# Side-chain swaps in a minibinder against an AsmA-like C-terminal domain

The target was an AsmA-like C-terminal domain-containing protein from the Terrabacteria group, and the sequence used may represent a single domain. Its binding site lay mainly across β-strands, with a hydrophobic patch beside a more polar, charged surface.

Target sequence: MKAAKNTSLSLPSPSRWGISTDLAGRPLVRGVLTIESISDNLVLGTANFRGIPIPISGFWDENMKRIDFDTPYATFSGHLKIFDDASIRIRHLLLSGRFLMKPPSLQAGESGNWIASSNVPLTGPAMNTGDLPPVGAFLTSDLLLNNPF

Starting minibinder, 93 residues: HRRRRRRVDREFIRRFRERFRAFLREMLGFDDDFDVVVRIVADGDGGLDRLEVRFSGILPFQIIRAIIDFLRANFPNFSDDDFEEKESRFVFR

Two binder helices formed the starting interface. Helix 1 gathered around target Phe83, and its Arg19 formed a salt bridge with target Asp85. Helix 2 ran from target Pro27 and Arg30, past Ile115 and Ser117, to His92.

All structures and binding changes described here were computed, not measured. Each trial applied one or more swaps to the incumbent, the best design so far, and swaps were carried forward only where stated.

## The start of helix 2 and a binder loop

Trial 1 swapped binder Gln62, which lay against target Asn113 and Ile115, to Arg. In this binder, the swap improved predicted binding. Arg62 kept both neighbours, reached target Ser20 and Trp114, and formed a salt bridge with target Asp22, although binder Arg65 lost contact with target Phe138. The longer, positive side chain probably helped by lying along the strands while reaching an acidic partner. Arg62 was carried forward.

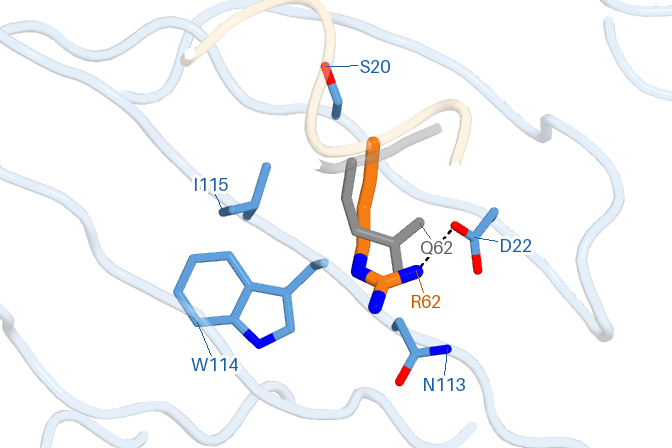
Binder Gln62 (gray) to Arg (orange), with target Ser20, Asp22, Asn113, Trp114 and Ile115 in blue. Dashes in these pictures mark polar contacts in a single prediction; the text follows the consensus of the predictions, so the two can differ.

Trial 2 changed binder Phe61, which touched target Pro27, Arg30 and Phe138, to Glu. The variant was predicted to engage the target far less strongly than the incumbent did. It could not be placed reliably on the target. Trading a ring for a carboxylate may have removed nonpolar packing on which this particular incumbent depended.

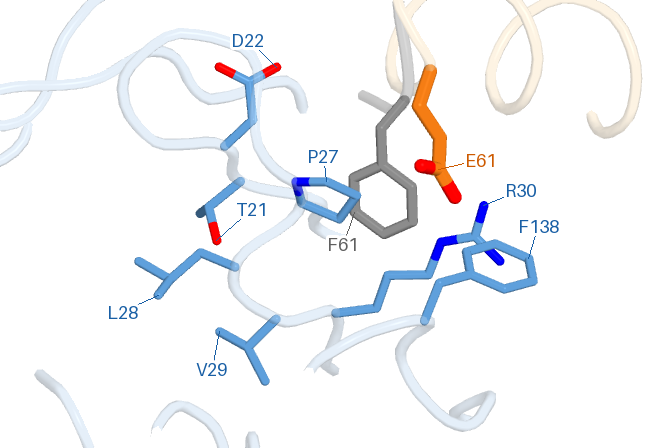
Binder Phe61 to Glu, overlaid on the incumbent's pose near target Pro27, Arg30 and Phe138.

Trial 3 swapped the binder's own Phe83, a loop residue without consistent target contact, to Leu. The change was computed to be inconsequential. Leucine likewise found no lasting partner, suggesting that the ring contributed little to the interface.

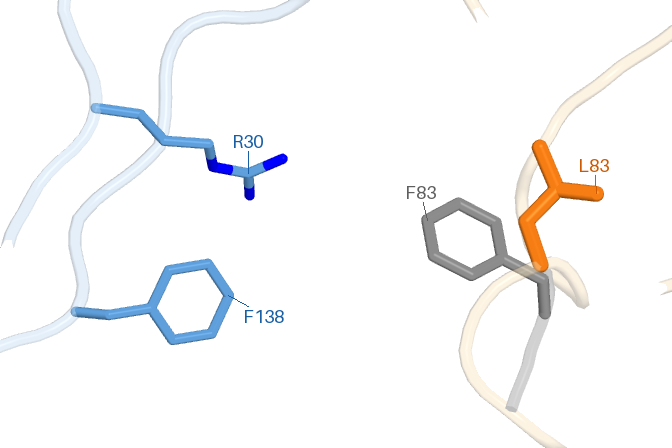
Binder Phe83 to Leu, with target Arg30 and Phe138.

## The surface around target Phe83 and Asp85

Trial 4 changed binder Asn74, a helix 2 residue that only grazed target Asp85, Ile88 and His92, to Tyr. The modelled complex was likely tighter than the incumbent's. Tyr74 hydrogen-bonded to target Asp85 and rested against Ile88, plausibly because a phenol offers both a far-reaching hydroxyl and a nonpolar face. Helix 1 contacts also rearranged: among other gains and losses, binder Arg19 acquired a hydrogen bond to the target Asp84 backbone and gave up one to target Ser87. Tyr74 was retained.

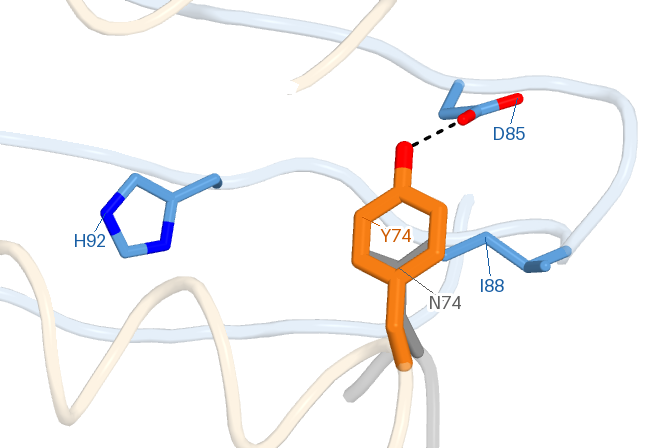
Binder Asn74 to Tyr, with target Asp85, Ile88 and His92.

Trial 5 swapped binder Phe23, seated on target Phe83, His92 and Leu94 from helix 1, to Val. On evaluation, the swap hurt predicted binding. Val23 reached only target Phe83, the binder shifted, and binder Phe70 lost contact with that same ring. Valine was probably too short to cover the patch, and its β-branched shape is also less suited to a helix.

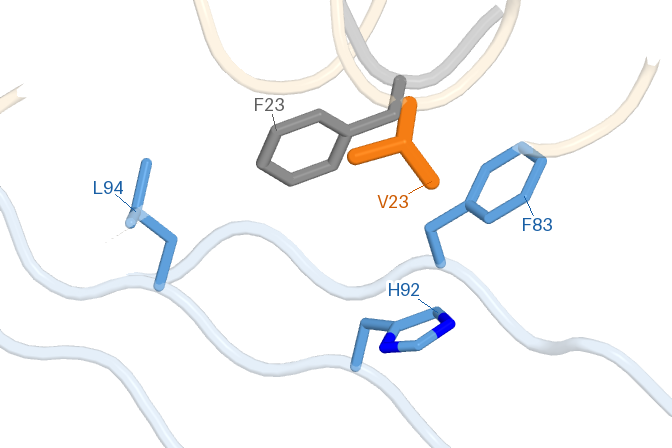
Binder Phe23 to Val, with target Phe83, His92 and Leu94.

Trial 6 changed binder Tyr74, the partner of target Asp85 and Ile88, to Gln. Predicted affinity fell sharply relative to the incumbent. Gln74 hydrogen-bonded to target Asp85 and His92 but left Ile88, and the binder moved, losing the backbone hydrogen bond between its Asp69 and target Asn119. Polar contacts apparently could not replace the ring's packing.

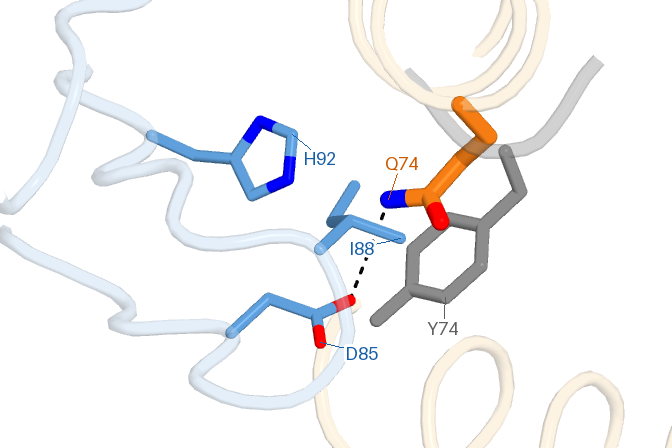
Binder Tyr74 to Gln, with target Asp85, Ile88 and His92.

Trial 7 combined binder Arg19 to Ser, Phe61 to Trp and Ala73 to Glu. Arg19 had engaged target Phe83, the Asp84 backbone and Asp85, while Phe61 had touched target Pro27 and Ala73 target Ile90. Introduced together, the swaps greatly impaired predicted binding. No dependable bound arrangement emerged. A lost salt bridge, a bulkier ring or a charge beside target Ile90 could each have contributed.

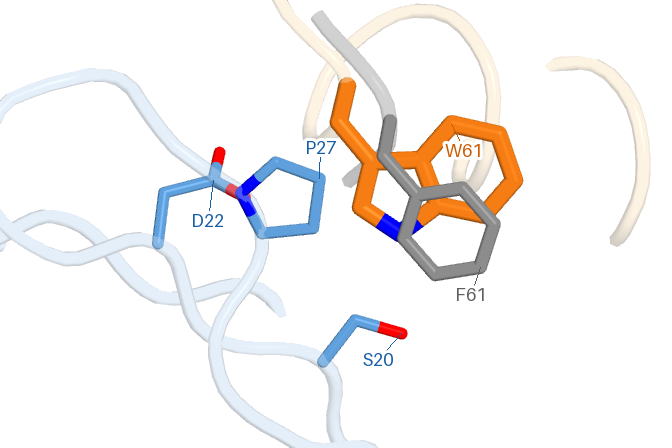
Binder Phe61 to Trp, overlaid on the incumbent's pose near target Ser20, Asp22 and Pro27.

Trial 8 combined binder Arg19 to Leu, Phe61 to Met and Pro76 to Ser. The first two residues had the contacts just described, and Pro76, in a loop, brushed target Asp131. This variant was expected to bind far more weakly than the incumbent. Its position on the target was uncertain. Leucine cannot reproduce arginine's polar bonds, a possible cause shared with the preceding trial, but neither trial isolated position 19.

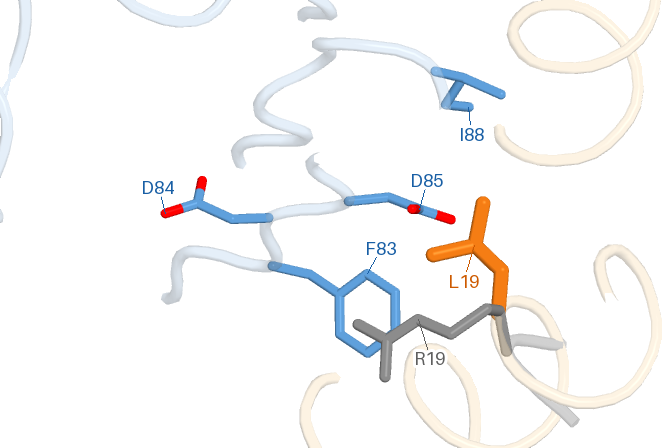
Binder Arg19 to Leu, overlaid on the incumbent's pose near target Phe83, Asp84, Asp85 and Ile88.

Trial 9 swapped binder Tyr74, still spanning target Asp85 and Ile88, to Asp. The computed verdict was strongly detrimental. No well-defined complex was obtained. Aspartate lacks the ring and would bring negative charge near target Asp85, so repulsion may have compounded the loss of packing.

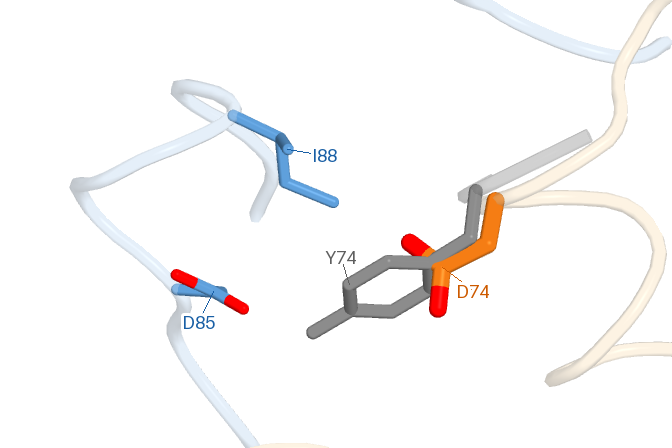
Binder Tyr74 to Asp, overlaid on the incumbent's pose near target Asp85 and Ile88.

## The contact faces of both helices

Trial 10 changed binder Asp69, which lay against target Ser117 and hydrogen-bonded to it, to Gly. Asp69 had also made a backbone hydrogen bond with target Asn119. The complex was predicted to be about as tight as the incumbent's. Gly69 preserved only the backbone bond, suggesting that the interaction with target Ser117 had offered little net benefit.

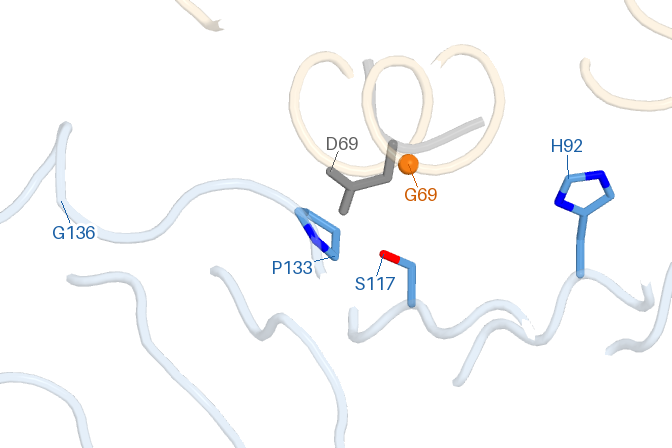
Binder Asp69 to Gly, with target His92, Ser117, Pro133 and Gly136.

Trial 11 swapped binder Phe23, which covered target Phe83, His92 and Leu94, to Asp. This severely hurt modelled binding. The variant had no trustworthy placement. Burying a carboxylate against a largely nonpolar patch is costly, which may explain why aspartate fared worse than the small but hydrophobic valine.

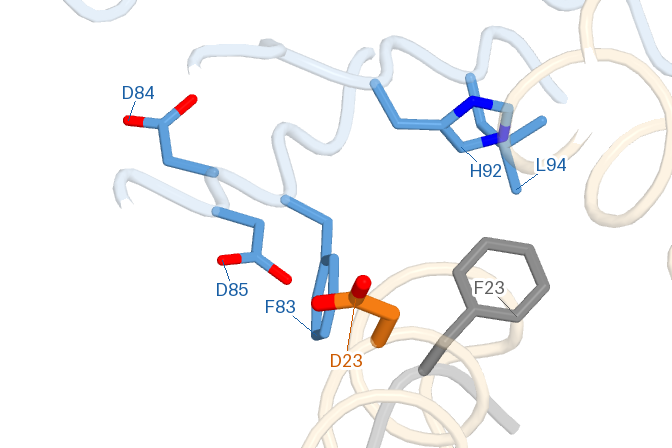
Binder Phe23 to Asp, overlaid on the incumbent's pose near target Phe83, His92 and Leu94.

Trial 12 combined binder Phe23 to Met, Arg62 to Phe and Arg72 to Thr. The original residues had respectively covered the hydrophobic patch, paired with target Asp22 and touched target Pro133. Computed affinity dropped far below the incumbent's. Met23 retained only target Phe83, Phe62 lost the salt bridge and target Trp114, and Thr72 merely skimmed target Asn119. The losses at positions 23 and 62 were both plausible causes, but the swaps' effects could not be separated.

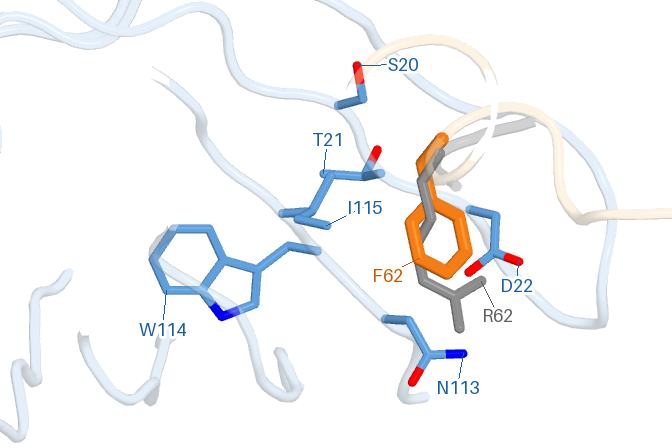
Binder Arg62 to Phe, with target Ser20, Asp22, Asn113, Trp114 and Ile115.

Trial 13 changed binder Arg72, which leaned on target Pro133, to Pro. The swap had essentially no effect on predicted binding. Pro72 kept that contact, although binder Arg62 lost some packing against target Ser20 and Asp22. The charge at position 72 therefore seemed dispensable. Proline usually disturbs helices, and the contacts did not explain its tolerance here.

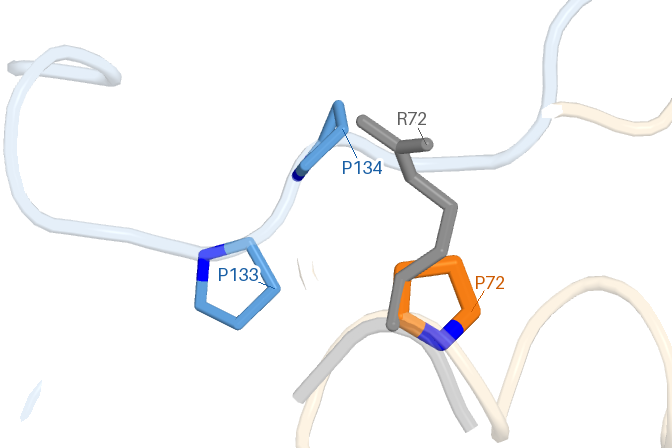
Binder Arg72 to Pro, with target Pro133 and Pro134.

## The surface around target Arg30 and the periphery

Trial 14 combined binder Asp35 to Glu, Arg65 to Tyr and Phe83 to Leu. Arg65 had touched target Ser20 and the similarly charged Arg30, whereas the two loop residues lacked stable target contacts. The variant was predicted to engage the target more strongly than the incumbent did. Tyr65 lay against target Arg30, and both loop positions remained unengaged. Replacing charge repulsion with an aromatic face suited to arginine was a plausible explanation. Leu83 alone had been neutral in an earlier incumbent, but Tyr65 was never isolated. All three swaps were carried forward.

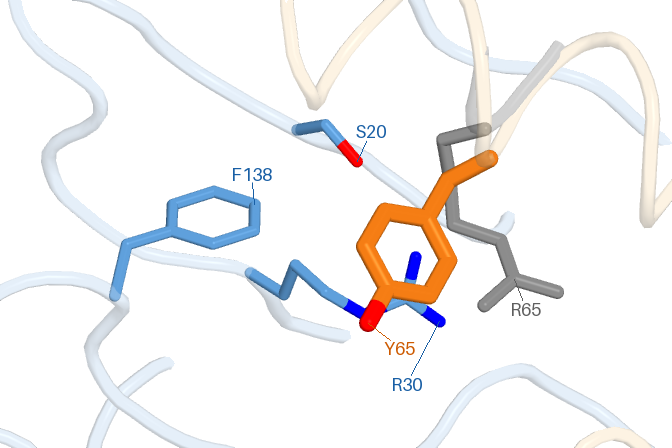
Binder Arg65 to Tyr, with target Ser20, Arg30 and Phe138.

Trial 15 swapped binder Phe12, a helix 1 residue in marginal contact with target Ile88, to Tyr. The modelled complex was likely no tighter or looser than the incumbent's. Tyr12 settled against target Ile88, but this peripheral packing apparently added little.

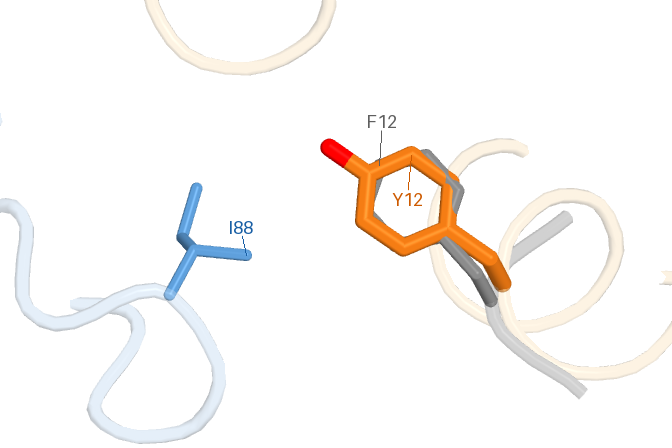
Binder Phe12 to Tyr, with target Ile88.

Trial 16 combined binder Arg15 to Val, Ala22 to Gln and Phe61 to Glu. Arg15 had touched target Ser87, Ala22 target Phe83, and Phe61 target Pro27 and Phe138. The combination neither helped nor hurt predicted binding. Val15 only grazed target Ser87, Gln22 stayed on target Phe83, and Glu61 had no persistent partner. Binder Glu26, Met27 and Leu28 gained contacts with target Phe83, Leu93 and Leu94, respectively. Because Glu61 had been very costly in trial 2, the need for Phe61 appeared to depend on context. The swaps retained since then, or the added helix 1 packing, may have compensated.

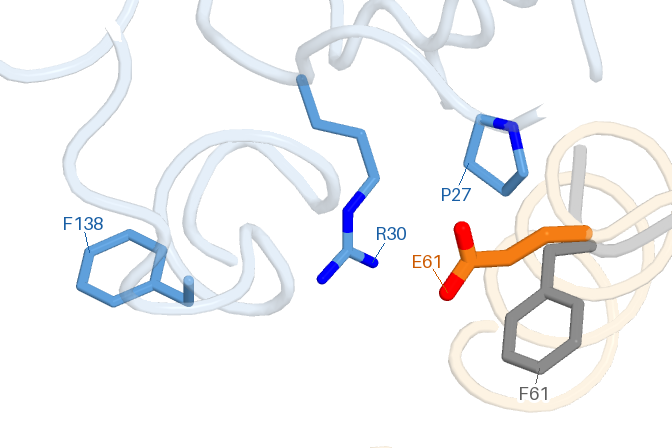
Binder Phe61 to Glu, with target Pro27, Arg30 and Phe138.

Trial 17 combined binder Phe61 to Ile, Arg62 to Thr and Tyr65 to Ile. Phe61 had touched target Pro27 and Phe138, Arg62 had reached across the strands to target Asp22, and Tyr65 had rested on target Arg30. Expected affinity decreased steeply from the incumbent's. Both isoleucines contacted target Arg30, and Thr62 touched target Ser20, Thr21 and Ile115, but the salt bridge was gone. Binder Phe23 also lost target His92 and Leu94. The missing charge pair and the clustering of β-branched residues in one helix may both have mattered.

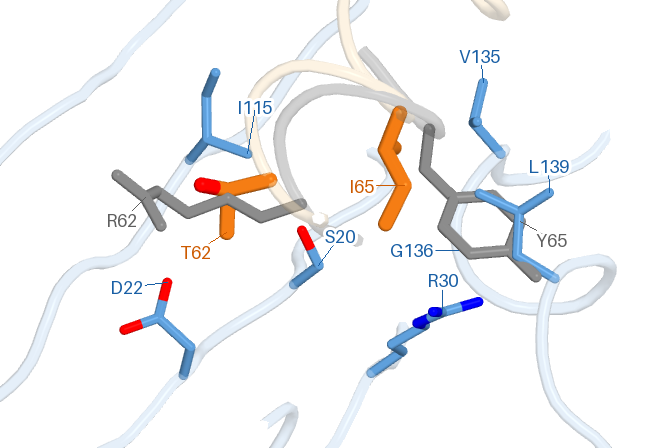
Binder Arg62 to Thr and Tyr65 to Ile, with target Ser20, Asp22, Arg30, Ile115 and Leu139.

Trial 18 changed binder Arg6, a loop residue with no regular target partner, to Met. Its introduction left predicted binding about the same. Met6 made no lasting contact either, presumably because the position lay away from the site.

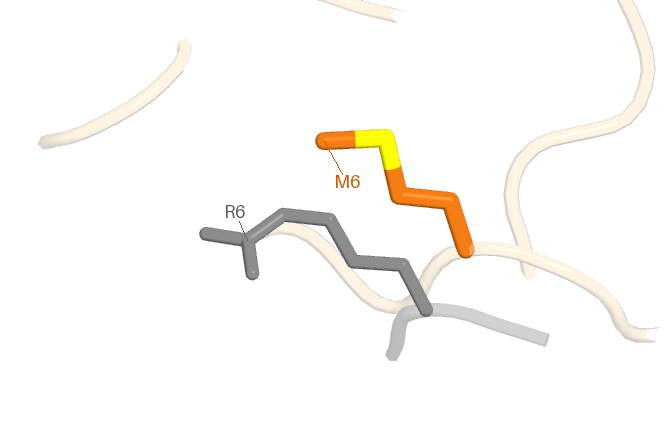
Binder Arg6 to Met, with no target residue near enough to be drawn.

## The interface as a whole

The best design came from trial 14 and was predicted to bind far better than the start, with a confidently modelled interface. It carried Asp35 to Glu, Gln62 to Arg, Arg65 to Tyr, Asn74 to Tyr and Phe83 to Leu.

Final sequence: HRRRRRRVDREFIRRFRERFRAFLREMLGFDDDFEVVVRIVADGDGGLDRLEVRFSGILPFRIIYAIIDFLRAYFPNFSDDDLEEKESRFVFR

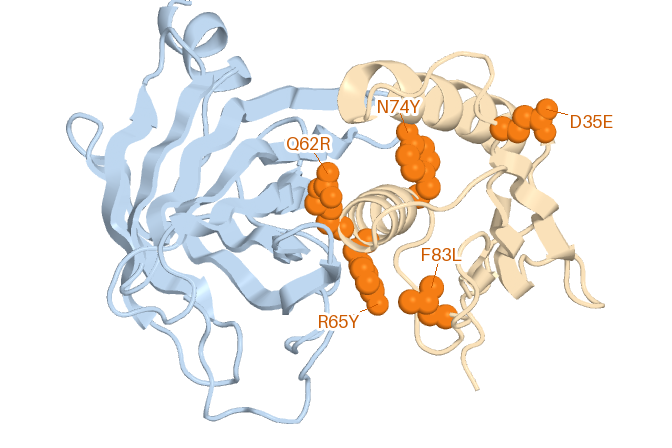
The final complex, with the target in pale blue, the binder in pale orange and side chains that differ from the start as orange spheres.

The predictions favored a large aromatic residue at binder position 23, covering target Phe83, His92 and Leu94 alongside binder Met27 and Phe70, which were never varied. They favored tyrosine at 74, which both bonded to target Asp85 and covered Ile88, and a long, positive side chain at 62 to reach target Asp22. With support only from combined swaps, they also favored binder Arg19 opposite target Asp85, and tyrosine over arginine at 65 beside target Arg30. Phenylalanine was the safer choice at binder position 61, though not always required, while positions 6, 12, 69, 72 and 83 tolerated the single swaps tried. The predictions argued against small or acidic residues on the hydrophobic patch, polar residues without a ring at 74, and combinations that removed the salt bridge to target Asp22 or Asp85.